Interviewer: What is the target?

Designer: It is the cyclin-dependent kinases regulatory subunit from Alveolata. The site spans tyrosine-bearing strands, their neighbouring loops and a helix with a hydrophobic face.

Interviewer: The target's sequence is MIRQQPDKPEYSERYLDDQFEYRYVVLPREMANELKNKGKLKEEEWRGMGITQSRGWEHYGFHKAEPHILLFKRPLGTDPKTGLVSDELFKQHELKAQEQREKFLSTLVM

The starting minibinder, of 93 residues, is SDGDELTEEDRRIERKLVKYLSSKELLEKVFESKSRFERGKTIFKMSKLLSYVKDRFEEKGKKKMAKKIQKTIDALGELDYKKYIKYLFGLLN

Predicted structure:
């Protein structure tokens, strides 16, 4: 069974779309209490709280139903040591994402 | 105008979207799953598809429809089954 709040940060497996990889981090109670009234966290902020993961992850939101869960994303192909992705690779994935969007929309027209 | 009129193409889009996003498989993964990961991954996928359609309606100037879709997205993220179903099928009105 899923615990509501764990004793230490729990890191989900990654999931992907054509542009980004994503993961969520379930915070322990003490860390979640530190986030009251805070918005999106910069990397130095969530690292300073004790969230440990490779470079390039962007905190982009909170889980609506369970706000002690933080949502992270980073571009596909990000170097985990530097947190960087080449402009060429980023643009390639952006074009693939546009193709996926148009393919989906076309299946709804007809 | 604010895009109140829907073409037949728009209505086909809505009918197919609603049929897909109300399937038993997806609803079970979101509202009956014991796996936080499976639930979250499914919500992510469903929200992205809803957003594609919302953005298309915004591009067409159909602001009221885009707002209805956003309410559906919000209900999904809140894990509110009744509200999700109400708003999703409300797209057909």
């Amino acid at each position: 069974m899923i615990r509501q709040q764990p004793d230490k940060p729990e890191y989900s497996e990654r999931y992907l779309d054509d542009q980004f990889e994503y993961r969520y981090v379930v915070l322990p109670r003490e860390m979640a209490n530190e986030l009251k009234n805070k918005g999106k966290l910069k990397e130095e902020e969530w690292r300073g709280m004790g969230i440990t993961q490779s470079r390039g992850w962007e905190h982009y939101g909170f889980h609506k139903a369970e706000p002690h869960i933080l949502l992270f994303k980073r571009p596909l192909g990000t170097d985990p040591k530097t947190g960087l992705v080449s402009d060429e690779l980023f643009k390639q994935h952006e074009l693939k994402a546009q193709e996926q969007r148009e393919k989906f929309l076309s299946t709804l027209v007809m | 105008s604010d895009g109140d009129e829907l073409t037949e193409e728009d209505r086909r889009i809505e009918r197919k979207l609603v049929k897909y996003l109300s399937s038993k498989e997806l609803l079970e993964k979101v509202f009956e799953s014991k796996s936080r990961f499976e639930r979250g991954k499914t919500i992510f996928k469903m929200s992205k598809l809803l957003s594609y359609v919302k953005d298309r309606f915004e591009e067409k100037g159909k602001k009221k429809m885009a707002k209805k879709i956003q309410k559906t997205i919000d209900a999904l993220g809140e894990l509110d089954y009744k509200k999700y179903i109400k708003y999703l099928f409300g797209l057909l009105n």

How should I read the comparisons?

Designer: All structures and changes in binding are computed, not measured. Each trial makes swaps in the working design, the best binder so far, and is judged against it.

Interviewer: Binder K16, in helix 1, rests on target L108. Might K16I make a weaker binder?

Designer: Yes, it is predicted to be weaker. Isoleucine still meets L108, and binder E78 gains contact with target K64, so the contacts don't explain the decline.

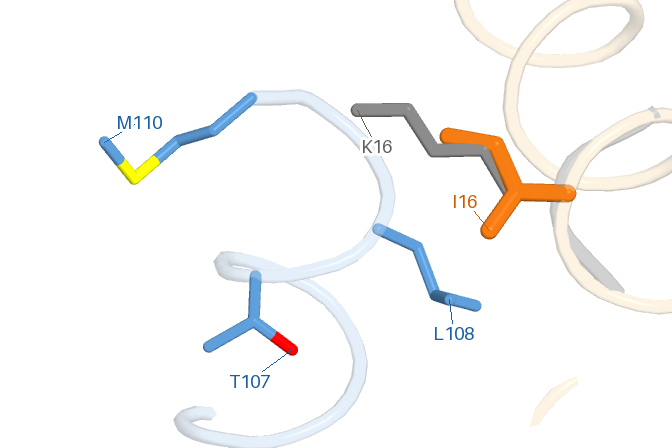
K16I beside target T107, L108 and M110, with the old side chain gray, the new one orange and target residues blue. The close-ups each come from a single predicted structure, whose polar contacts are dashed; the text follows the consensus of the predictions, so the two can differ.

Interviewer: Binder R12 grazes target L108 and M110, and binder L17 grazes target F104 and L108. Is binding lost with R12K+L17A?

Designer: Yes, predicted binding falls sharply, and no reliable complex emerges. Alanine may remove useful hydrophobic bulk, but the two effects can't be separated.

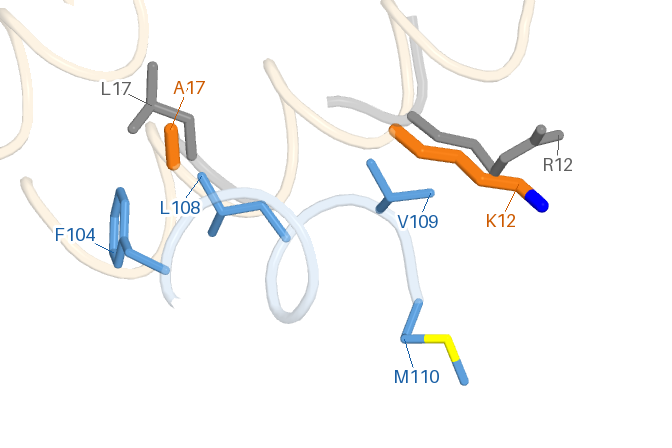
R12K+L17A with target F104, L108, V109 and M110.

Interviewer: Binder F37, in helix 3, lies against target E13 and Y15, its backbone hydrogen-bonded to target Y24. Binder D74, in helix 4, forms a salt bridge with target K64. Is F37E+D74L worth pursuing?

Designer: No, it is expected to bind far worse, with no dependable placement. Losing either the aromatic ring or the charge pair could be responsible.

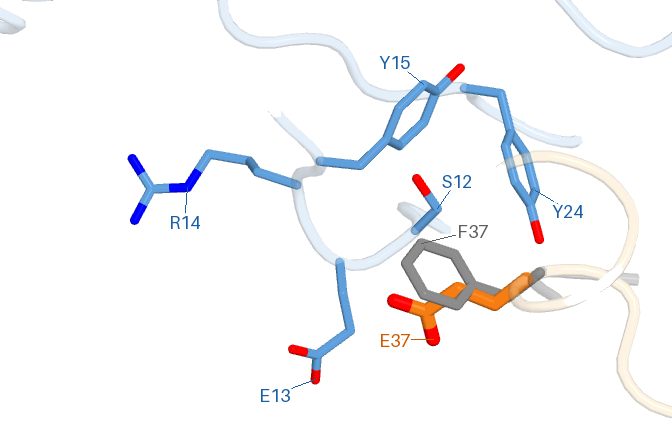
F37E, overlaid on the earlier design's pose, with target S12, E13, R14, Y15 and Y24.

Interviewer: Binder R36, in helix 3, touches target I2, Y24, V26 and I69, hydrogen-bonds to the target's R3 backbone and pairs with its E66. Would L17F+R36K, which also changes that lightly engaged leucine, bind better or worse?

Designer: Far worse, by prediction. The binder's position becomes uncertain, and this pair alone can't show which swap matters.

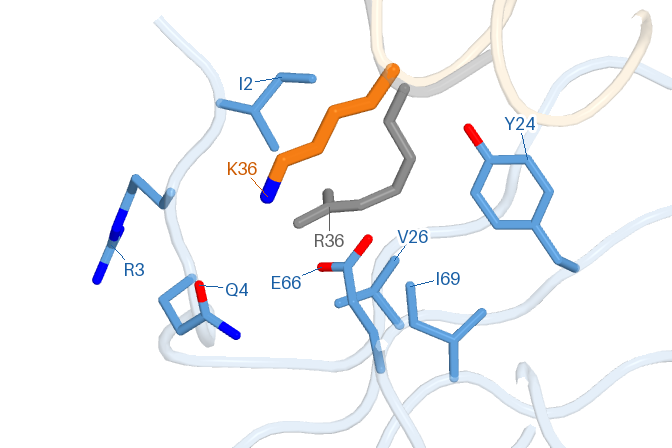
R36K, overlaid on the earlier pose, with target I2, R3, Q4, Y24, V26, E66 and I69.

Interviewer: Does D74M, replacing the partner of target K64, weaken the binder?

Designer: Yes, greatly in the model, which finds no convincing arrangement. Neutral methionine can't form a salt bridge, suggesting that the charge pair helps position helix 4.

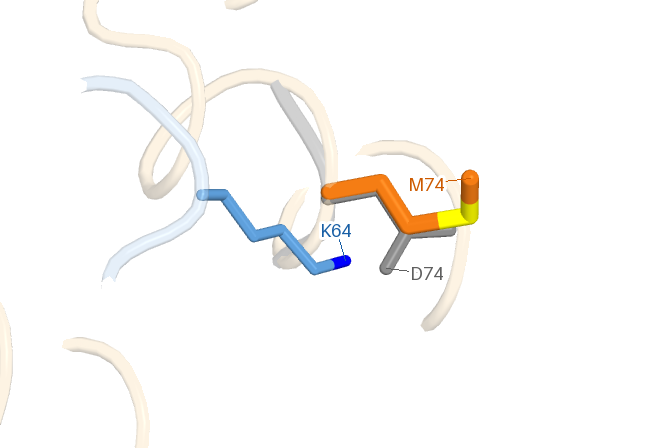
D74M, overlaid on the earlier pose, with target K64.

Interviewer: Is binding lost with R36V, at the arginine that spans the target's strands and E66?

Designer: Yes, computed binding drops steeply. Valine keeps only target I69, and binder F37 shifts from target E13 and Y15 to S12 and V26. Valine probably lacks both the reach and the charge for this spot.

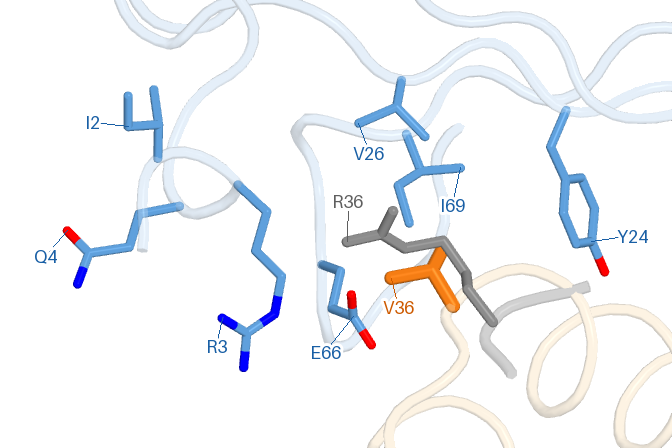
R36V with target I2, R3, Q4, Y24, V26, E66 and I69.

Interviewer: Binder E78, in helix 4, only brushes target K64 and A65. Is E78L worth pursuing?

Designer: No, predicted binding is far worse, with no trustworthy pose. Such light contacts hardly explain that, though an acid near K64 may supply useful attraction.

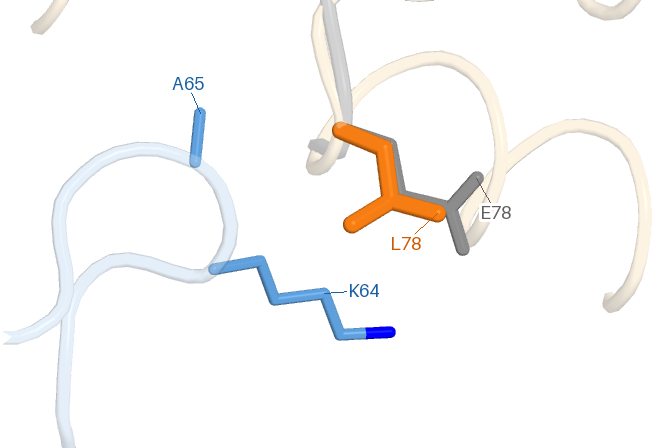
E78L, overlaid on the earlier pose, with target K64 and A65.

Interviewer: Would R36K alone, at the partner of target E66, bind better or worse?

Designer: Far worse in the prediction, without a settled placement. Lysine keeps the positive charge, so arginine's longer reach and flat, hydrogen-bonding guanidinium group probably matter.

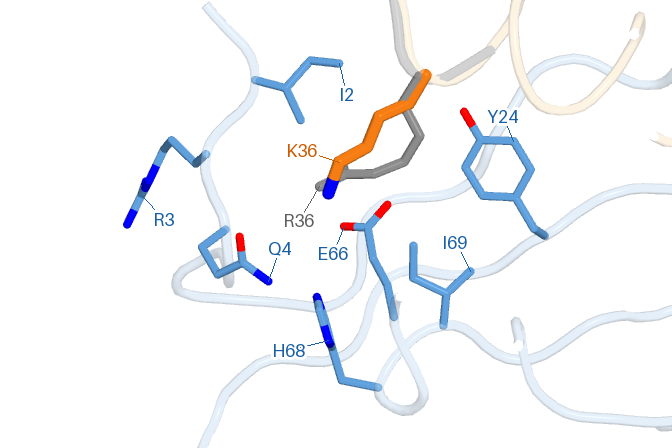
R36K, overlaid on the earlier pose, with target I2, R3, Q4, Y24, E66, H68 and I69.

Interviewer: Might F37L, changing the ring against target E13 and Y15, give a weaker binder?

Designer: Yes, it is modelled as much weaker, and the complex is uncertain. Leucine is hydrophobic too, so this surface seems to prefer a broad aromatic face. The start remains the working design.

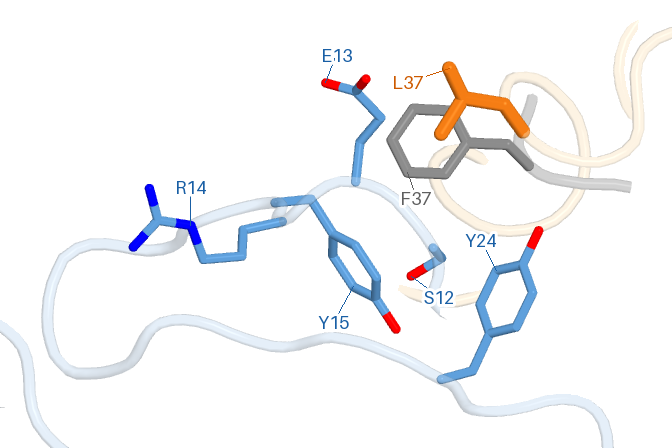
F37L, overlaid on the earlier pose, with target S12, E13, R14, Y15 and Y24.

Interviewer: Binder K16 touches target L108, while I43, in binder helix 3, has no steady target partner. Is binding lost with K16N+I43E?

Designer: No, predicted binding rises greatly, and this becomes the working design. N16 touches target L108 and hydrogen-bonds to its backbone, while E43 touches and hydrogen-bonds to target H63. Binder L17 also settles against L108, and binder L79 against H63. The polar groups may secure separate parts of the site, though neither swap earns the credit alone.

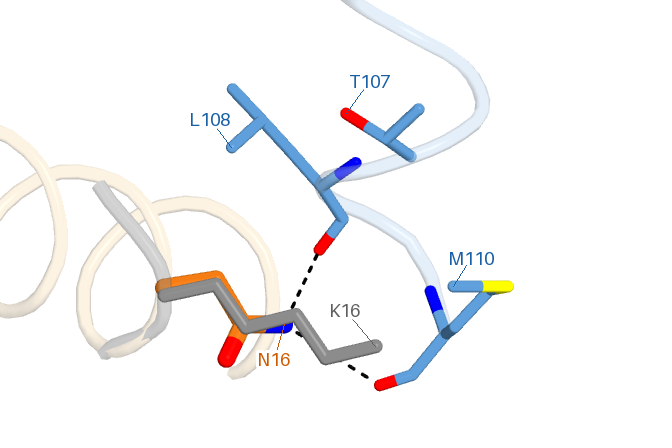
K16N with target T107, L108 and M110.

Interviewer: In helix 3, binder F44 contacts target Y15, D17 and Y22, and binder L49 meets target F104. Is F44I+L49Q worth pursuing?

Designer: Not for binding, which is predicted to be about the same. I44 keeps both tyrosines and Q49 keeps F104, which may suffice, although binder R12 loses a hydrogen bond to the target's V109 backbone. Neither swap is kept.

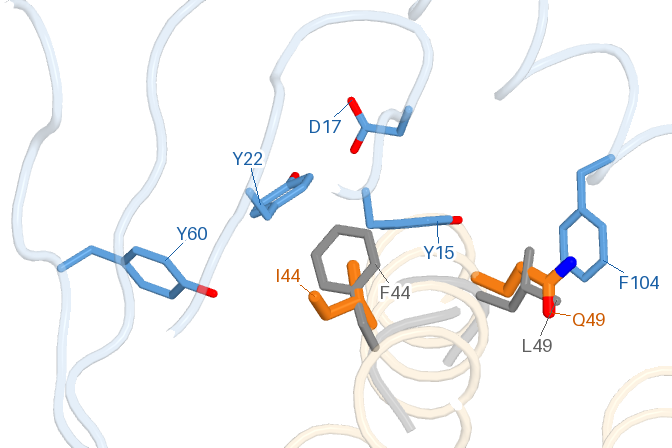
F44I+L49Q with target Y15, D17, Y22, Y60 and F104.

Interviewer: Binder R36 now meets target Y24, V26, I69 and E66, and L79, in a binder loop, meets target H63 and A65. Would R36L+L79E bind better or worse?

Designer: Far worse, as computed. L36 keeps Y24 and I69 but loses V26 and the salt bridge, while E79 only skims its neighbours. That fits a need for arginine, although a charge at 79 may also cost something.

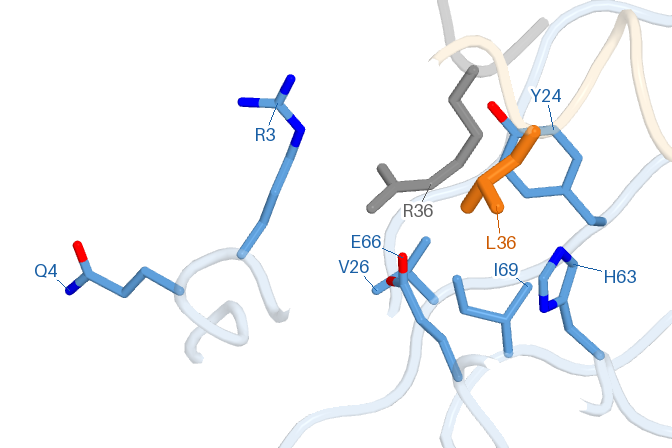
R36L with target R3, Q4, Y24, V26, H63, E66 and I69.

Interviewer: Binder Y20, in helix 1, has no lasting target contact, and Y52, in helix 3, leans on target R101 and F104. Does Y20L+Y52W weaken the binder?

Designer: It is predicted to be stronger, in fact, and both swaps carry forward. L20 reaches target F104 and W52 adds target Q100, although binder R36 loses target V26. Together they probably cover the target helix more fully.

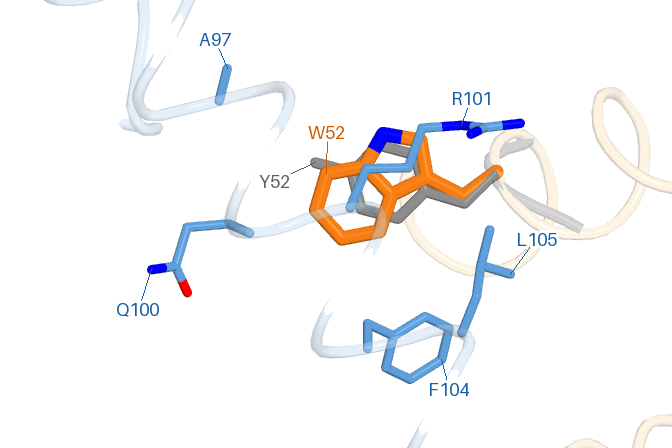
Y52W with target A97, Q100, R101, F104 and L105.

Interviewer: Binder G40, in helix 3, makes no steady target contact. Is binding lost with G40I?

Designer: No, modelled binding improves, and the swap is kept. I40 nestles against target Y24 and H63, binder R36 regains target V26, and binder F37 now rests against Y24. Isoleucine likely fills a gap left by glycine and may also steady the helix.

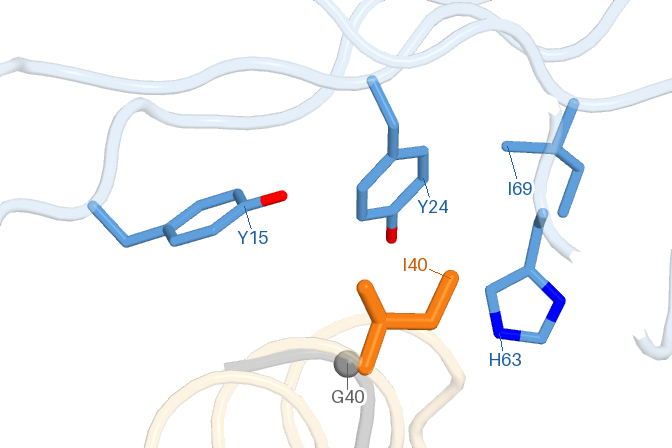
G40I with target Y15, Y24, H63 and I69.

Interviewer: Further along helix 3, binder R56 pairs with target E102, touches target L105 and sits near the target's like-charged R101. With I40 against Y24 and H63, is I40L+R56K worth pursuing?

Designer: No, it is expected to bind worse. L40 trades target H63 for I69 and makes a backbone hydrogen bond to Y24, while K56 keeps only L105. Binder R36 loses Y24, and binder F37 slides off target E13 and Y15. Leucine's different branching may unsettle those neighbours, but this pair doesn't isolate it.

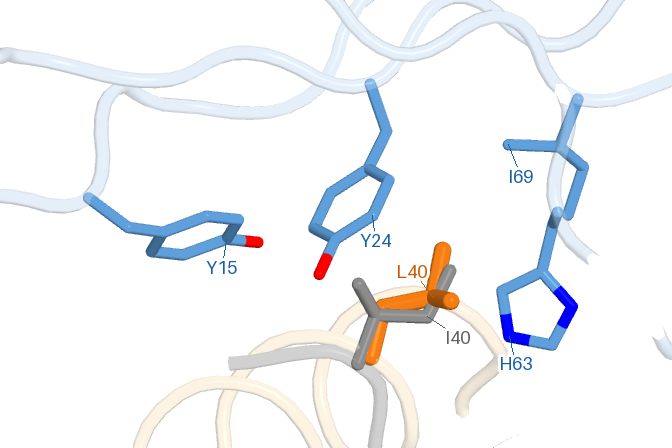
I40L with target Y15, Y24, H63 and I69.

Interviewer: Binder E9, in helix 1, touches target V109, and R56 still pairs with target E102. Would E9D+R56K bind better or worse?

Designer: Neither; the prediction is about the same, so the working design stands. D9 keeps V109, and K56 again keeps only target L105. Losing the salt bridge may be offset by less repulsion from target R101. This points to I40L as the likelier cause of the previous decline.

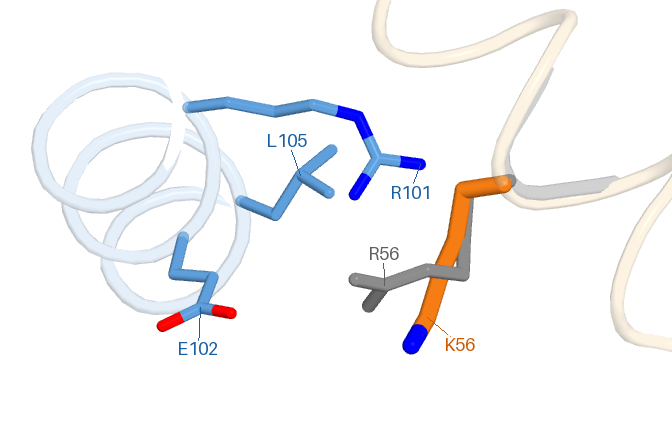
R56K with target R101, E102 and L105.

Interviewer: Which design ranks best overall?

Designer: The one carrying K16N+Y20L+G40I+I43E+Y52W, predicted to bind far better than the start, with a confidently modelled interface. Its sequence is SDGDELTEEDRRIERNLVKLLSSKELLEKVFESKSRFERIKTEFKMSKLLSWVKDRFEEKGKKKMAKKIQKTIDALGELDYKKYIKYLFGLLN

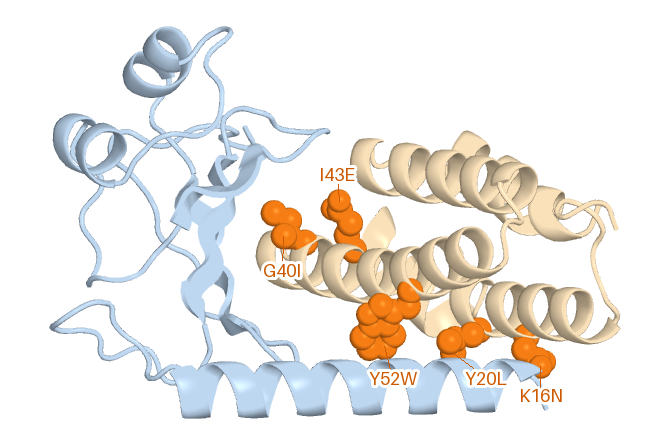
The whole final complex, with the target pale blue, the binder pale orange and side chains that differ from the start as orange spheres.

Interviewer: What does this target want from a binder?

Designer: At the target's strands and loops, the predictions favor binder arginine at 36 to reach target E66, an aromatic ring at 37 against target Y15, and isoleucine at 40 against target Y24 and H63. They also favor acids at binder 74 and 78, near target K64.

Two further preferences are supported only as pairs. One is hydrogen-bonding N16 and E43 on the binder, for the target's L108 backbone and H63. The other is hydrophobic L20 and W52 on the binder, around target F104.

Binder positions 9, 44, 49 and 56 appear to tolerate the swaps tried. The predictions argue against replacing the binder's R36 or F37 even with similar residues, making its D74 or E78 hydrophobic, or placing isoleucine at 16 and probably leucine at 40.